# Designing a minibinder against a Patescibacteria four-helix bundle protein

The target was a four-helix bundle protein from the Patescibacteria group. Its binding site lay mostly on helices, combining a stretch toward the C-terminus with residues from the start and middle of the chain.

Target sequence: MQSFKELIVWQRAMELVREVYKASAKLPNTEMYGLTNQMRRCAVSIPSNIAEGRKRGTQRDFTQFLRIADGSAAELETQILLACDLYQVKEFERSKELLSEVQKMLGAIIRTFSLQAASYKLPARKKQHA

Starting binder, 63 residues: DRERIRRRFRRRAQELLESGLQGEAFFANLDAFARDVLGLSSDQIFDLYEEVIAEDPDFFERR

Folding the sequences together gives this model.
């Protein structure tokens, strides 16, 4: 039985969290309970939701949790852009690279499993004349 | 041995894509191959899809 820890997307998301913690440490201390806290919570949410989805055991549940992780990734992307704009920091370049990789993996997995799940359903009959 | 299973899965997927199979028919055939020929459980098939996608995110979209 494989655990969620063997998922490559989870491993990459864990690397992203570590990089976000390192980069956000460069923000002013006035952001400790503001933007820095929000960024770190969003970053942690990504691998957390991947793990929860895998533990639930169905492709449908996995896909739903991956969509939540993908939402957190978009939120984190926005927060990184804000941090760079507001503080002119350059420490987020590795975080941006990892985030892009994770987002590409999440999108591809979500789309593939959504198409796969549809393969077990017959299309509903269309009413052509009401 | 896992590498051999992954290679067979990927090869079968490529054969199905080259034959022109798409959508529901593609996945039904590939999943049946993985289950019936490779003897894989649902969990193993799930992880195999993730591994192939992680190596090449465009794999199942390539034509």

All structures and binding outcomes here were predicted, and none was measured. Each variant was made from the best design so far and compared with it.

## F27Y and F46S

Binder Phe27 rested against target Thr112, Leu115 and Gln116, and binder Phe46 against Arg54, Gln59, Phe62 and Phe113. If tested, this double replacement should come out about level with the starting design. Tyr27 kept the same partners, while Ser46 traded the packing for a hydrogen bond to Gln59. Their separate effects could not be told apart, and neither was kept.

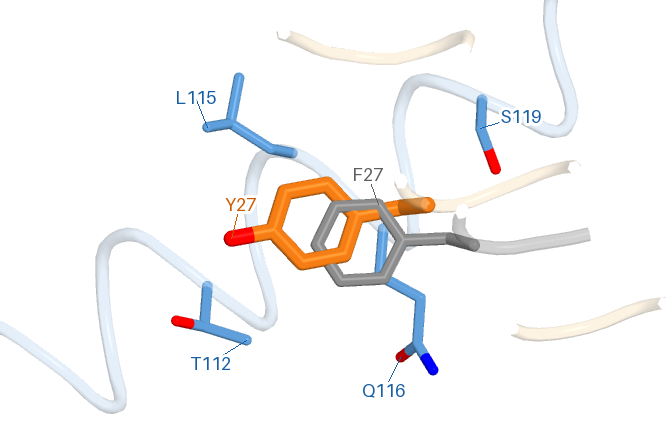
F27Y, with the old side chain gray, the new one orange, and target Thr112, Leu115, Gln116 and Ser119 blue. Here and below, any dashes link polar atoms that lie close in one sampled model; the text follows the consensus of the predictions, so the two can differ.

## E61A

Glu61, in the binder's terminal loop, formed a salt bridge with target Arg111. Once E61A was introduced, predicted binding became neither tighter nor weaker. Alanine only grazed Arg111, suggesting that the bridge contributed little overall. Glu61 stayed.

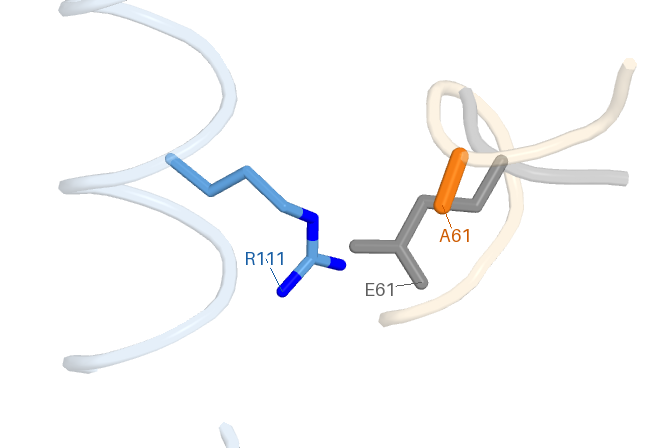
E61A beside target Arg111.

## F27L

This replacement removed the ring that binder helix 2 laid against target Thr112, Leu115 and Gln116. The binder carrying it underperformed the starting design in predicted binding. No reliable pose emerged, so contacts could not explain the loss.

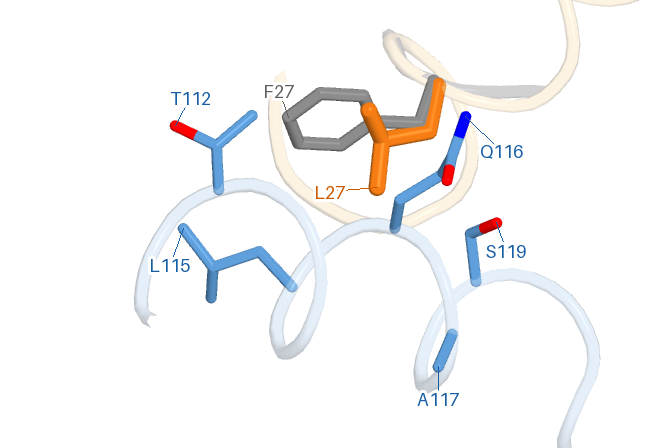
F27L overlaid on the earlier pose, near target Thr112, Leu115 and Gln116.

## E50M

Glu50, on binder helix 3, touched target Leu7 and Ile8 and hydrogen-bonded to the backbone of Ile8 and Val9. The computed effect of E50M was a tighter hold, and it was carried forward.

The binder shifted, and Met50 settled against target Leu7, Phe62, Ile109 and Phe113. This hydrophobic patch probably suited a flexible nonpolar chain better than a carboxylate, which is costly to bury. The gain came despite binder Asp43 and Asp47 losing their salt bridges to target Arg54.

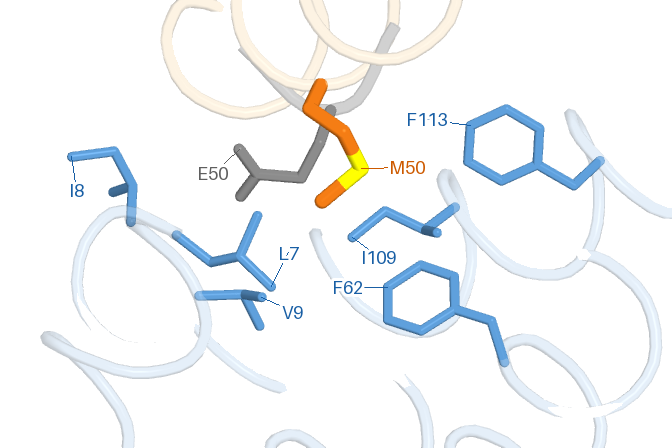
E50M among target Leu7, Phe62, Ile109 and Phe113.

## D31E

Asp31, on binder helix 2, touched and hydrogen-bonded to target Gln116. On this prediction, D31E would weaken binding. The longer acid kept both interactions, while binder Glu24 lost contact with target Ala118, leaving no clear explanation.

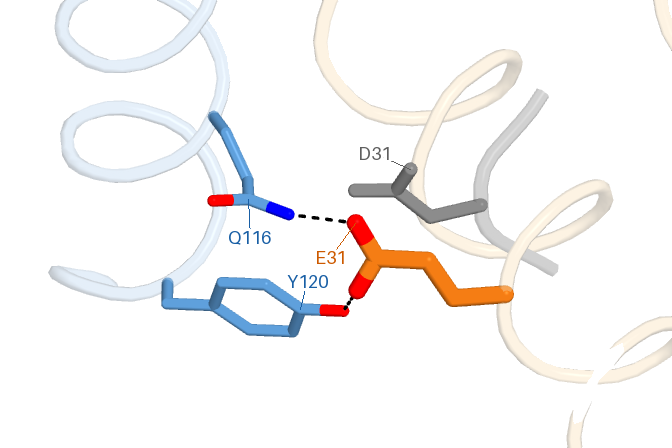
D31E near target Gln116 and Tyr120.

## P57D

Binder loop residue Pro57 leaned on target Lys104. In the model, the P57D variant seemed to bind far less strongly than the best design so far. Its placement was uncertain. Proline restricts the backbone, so it may have held the loop in a useful shape.

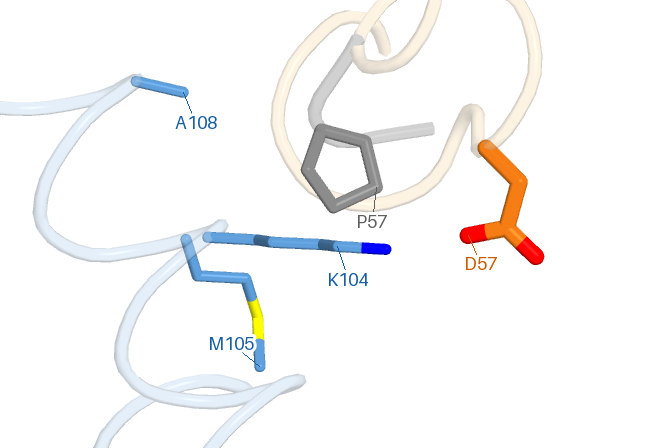
P57D overlaid on the earlier pose, near target Lys104, Met105 and Ala108.

## E61L

Binder Glu61 still formed its salt bridge with target Arg111. If tested, E61L should come out ahead of the best design so far, and on that prediction it was kept. Leucine lay against target Ala108 and Arg111, and binder Phe60 regained a contact with target Thr112. The nonpolar stem of Arg111 apparently offered more than its charge did.

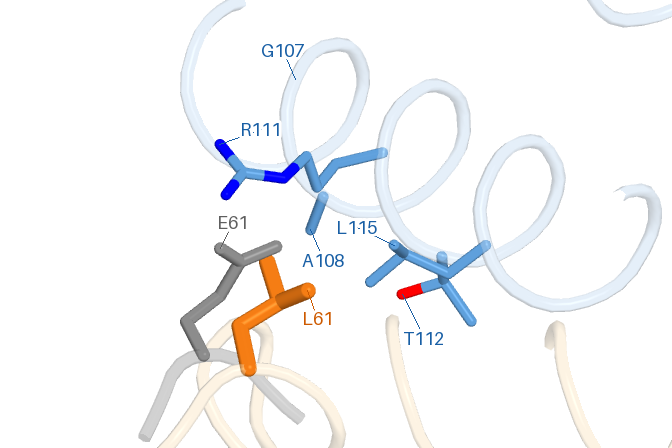
E61L beside target Ala108, Arg111 and Thr112.

## Y49K

Tyr49, on binder helix 3, covered target Thr112, Phe113 and Gln116. Once lysine replaced it, the design became a far weaker predicted binder. The pose moved, and Lys49 only brushed target Gln59 and Phe113. A slender, charged chain probably could not replace the ring's broad surface.

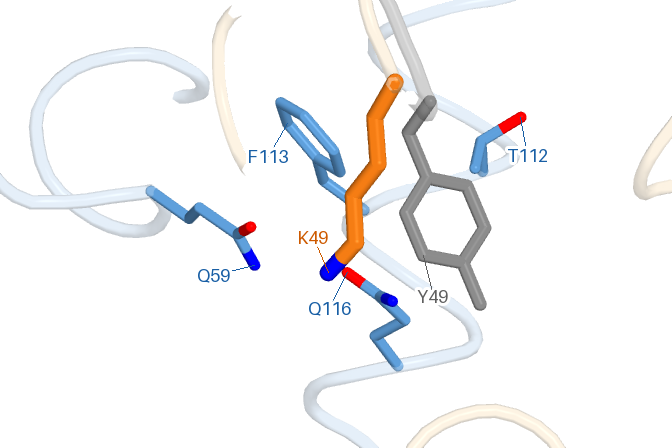
Y49K near target Gln59, Thr112, Phe113 and Gln116.

## L61A

Binder Leu61 sat against target Ala108 and Arg111. The variant carrying L61A fell short of the best design so far in modelled binding. Alanine scarcely reached Arg111, and binder Phe60 and Asp58 lost their respective contacts with target Thr112 and Lys104. Together with E61A, this suggested that leucine helped by adding nonpolar bulk, since merely removing the charge had achieved nothing.

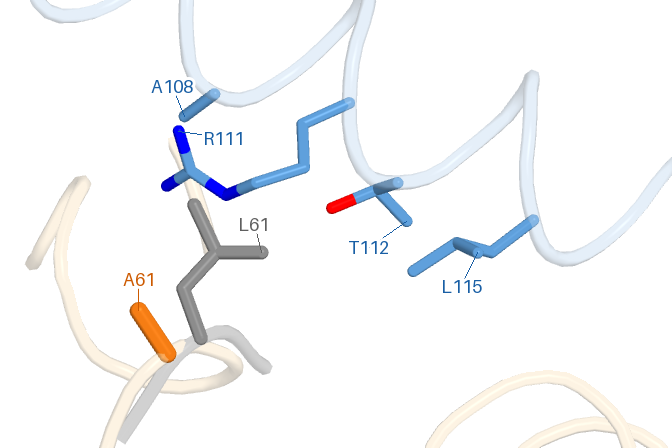
L61A beside target Ala108 and Arg111.

## Q22E

Gln22, in a binder loop, had no consistent target partner. With Q22E, the computed hold was neither tighter nor looser. Glutamate found no partner either, presumably being too far away, and was not kept.

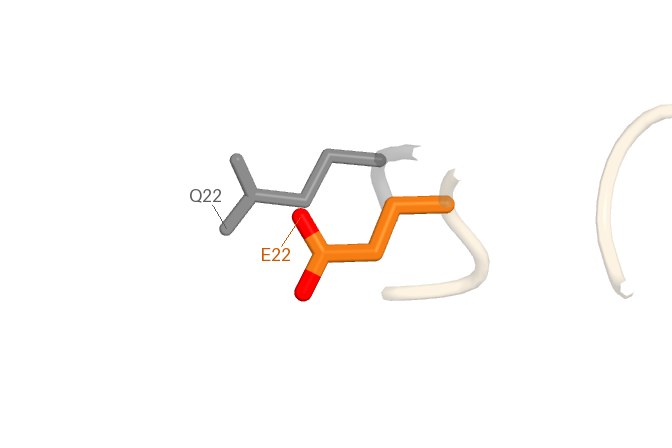
Q22E, with no target residue close enough to draw.

## F27Y

This replacement added a hydroxyl to binder Phe27, which lay against target Thr112, Leu115 and Gln116. The prediction was that it would weaken binding.

Tyr27 kept those contacts and gained a hydrogen bond to Thr112, but binder Tyr49, Asp58 and Phe60 lost contacts with target Gln116, Lys104 and Thr112, respectively. Accommodating the hydroxyl may have disturbed them. The earlier level result had included F46S and a different background.

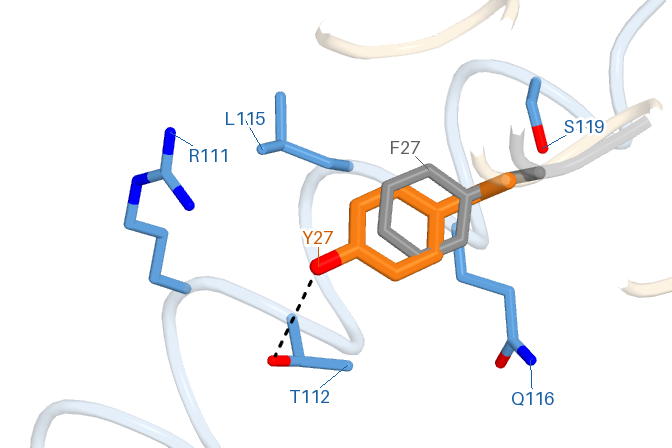
F27Y near target Thr112, Leu115 and Gln116.

## S42P

Ser42, early in binder helix 3, made no lasting target contact. The S42P variant seemed, by computation, to bind about as strongly as the best design so far. Proline also stayed unengaged, and was perhaps tolerated because helix starts often accept it.

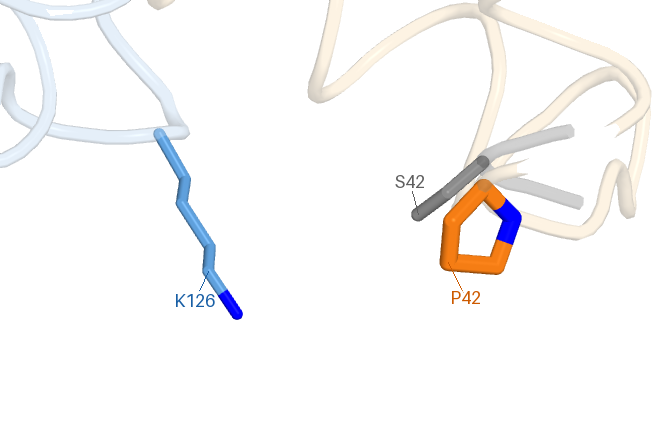
S42P near target Lys126.

## S42M

Methionine next replaced the same unengaged binder serine. If tested, S42M would be expected to finish level with the best design so far. Even this longer chain found no steady partner, suggesting a peripheral position. Ser42 stayed.

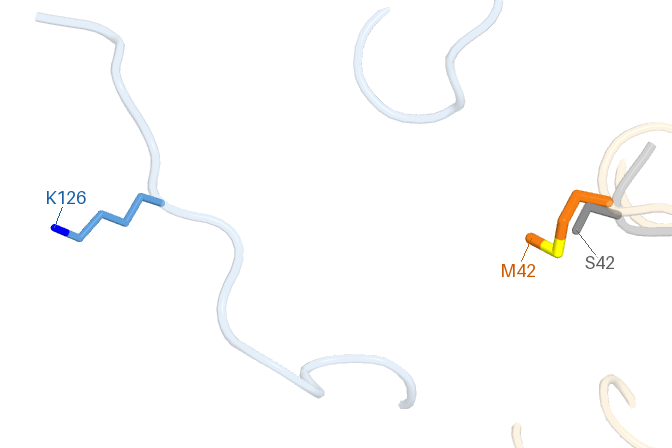
S42M near target Lys126.

## Y49W and L61F

Binder Tyr49 touched target Thr112, Phe113 and Gln116, while binder Leu61 touched Ala108 and Arg111. Once both were enlarged, predicted binding became far weaker. Trp49 lost Gln116, Phe61 added target Leu115, and binder Asp58 and Phe60 lost their contacts with target Lys104 and Thr112. The larger rings may have fitted poorly, though neither could be blamed individually.

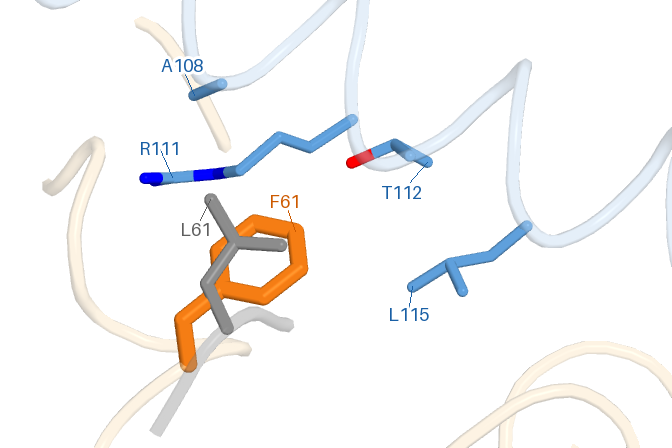
L61F beside target Ala108, Arg111 and Leu115.

## F46M

Phe46, on binder helix 3, lay among target Arg54, Gln59, Phe62 and Phe113. The binder carrying F46M outperformed the best design so far in predicted binding and took its place. Met46 touched just Gln59 and Phe113, so added contacts did not explain the gain. Its flexible chain may have fitted more comfortably than a rigid ring.

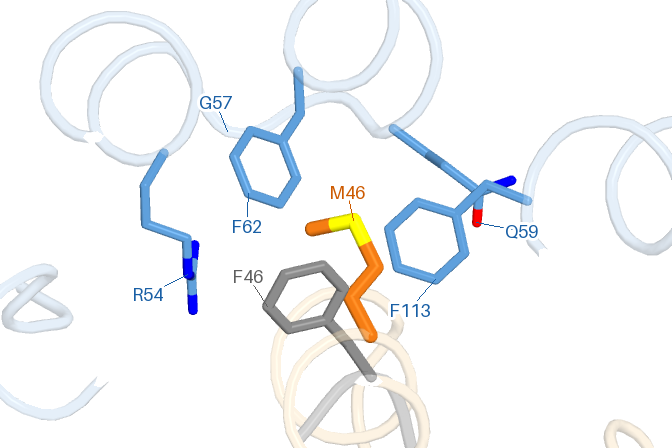
F46M among target Arg54, Gln59, Phe62 and Phe113.

## F27Q

Glutamine replaced the binder ring spanning target Thr112, Leu115 and Gln116. The modelled effect was a far looser hold. Gln27 retained only Gln116, the binder shifted, and its Asp31 lost hydrogen bonds to target Gln116 and Tyr120. The ring had probably anchored helix 2.

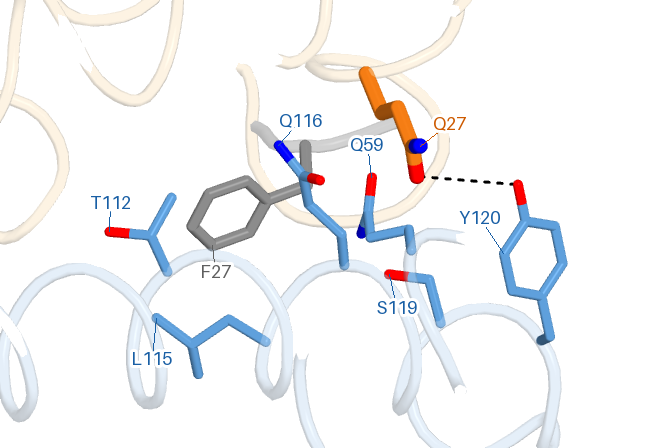
F27Q near target Thr112, Leu115, Gln116 and Tyr120.

## R2K and D31N

Arg2, on binder helix 1, formed a salt bridge with target Glu6, and binder Asp31 hydrogen-bonded to target Gln116 and Tyr120. On this prediction, the two replacements together would strengthen binding, and both were kept. Lys2 preserved the bridge, while Asn31 hardly met Gln116. The contacts did not explain the improvement, and neither replacement was tried alone.

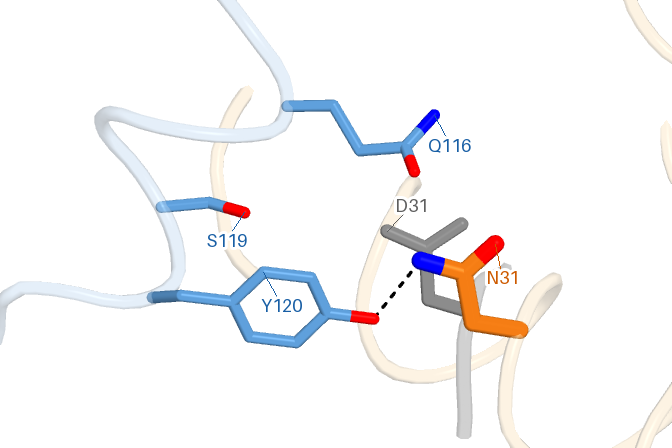
D31N near target Gln116, Ser119 and Tyr120.

## N31F and M50V

Binder Asn31 skimmed target Gln116, while binder Met50 nestled against Leu7, Phe62 and Ile109. This double variant appeared in the prediction to bind far less strongly than the best design so far. No dependable pose was found. Valine may have been too short for the patch, or phenylalanine unsuitable at position 31.

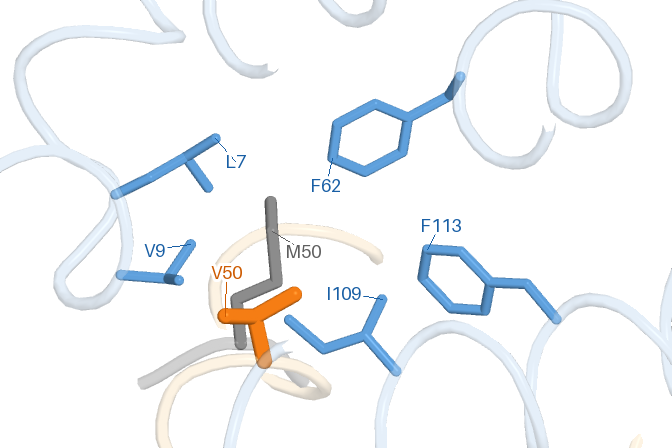
M50V near target Leu7, Phe62, Ile109 and Phe113.

## Y49K on the updated design

Binder Tyr49 still covered target Thr112, Phe113 and Gln116. If tested in this background, Y49K would be expected to fall far behind the best design so far. Lys49 touched Phe113 and hydrogen-bonded to Gln116 but missed Thr112. The new bond apparently could not make up for the ring.

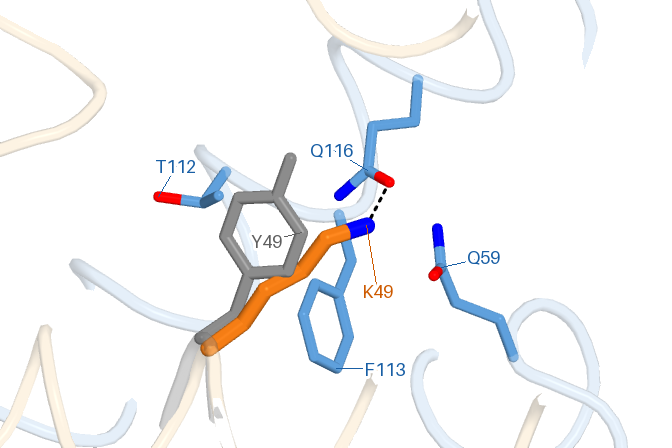
Y49K beside target Thr112, Phe113 and Gln116.

## The resulting design

The best design overall carried R2K, D31N, F46M, E50M and E61L. It was predicted to bind far better than the start, with a confidently modelled interface.

Final sequence: DKERIRRRFRRRAQELLESGLQGEAFFANLNAFARDVLGLSSDQIMDLYMEVIAEDPDFFLRR

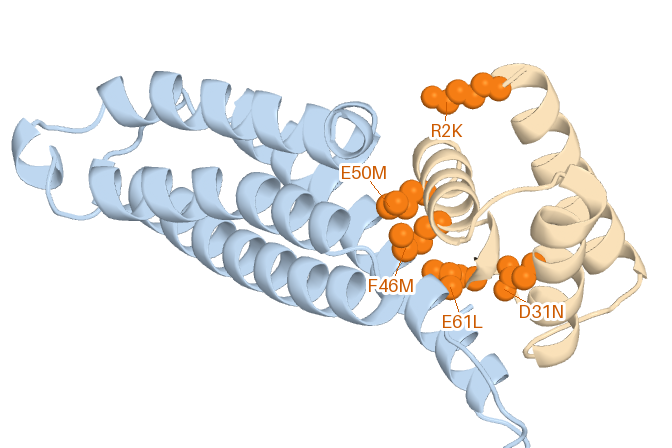
The final complex, with the target pale blue, the binder pale orange, and side chains differing from the start as orange spheres.

## What this target wants from a binder

The predictions favored a largely nonpolar face on binder helix 3. Flexible methionines suited position 50, against target Leu7, Phe62 and Ile109, and position 46, which in the final model reached Arg54, Gln59, Phe62 and Phe113. Binder Ile53, never varied, extended that face, while binder Asp43 and Asp47 again paired with target Arg54.

Along the target's Thr112 to Gln116 stretch, the models preferred the binder's original aromatics, Phe27 and Tyr49. In the binder's terminal loop they favored Pro57 against target Lys104, and a medium-sized hydrophobic residue, Leu61, against target Ala108 and Arg111. Binder Lys2 and Asn31 were favored as a pair, while replacements at 22 and 42 made little difference.

The predictions argued against leucine, glutamine or tyrosine alone at 27, lysine at 49, glutamate at 31, aspartate at 57 and trimming Leu61 to alanine. They also disfavored Y49W with L61F, and N31F with M50V. Overall, well-fitted packing appeared to matter more here than extra hydrogen bonds or salt bridges.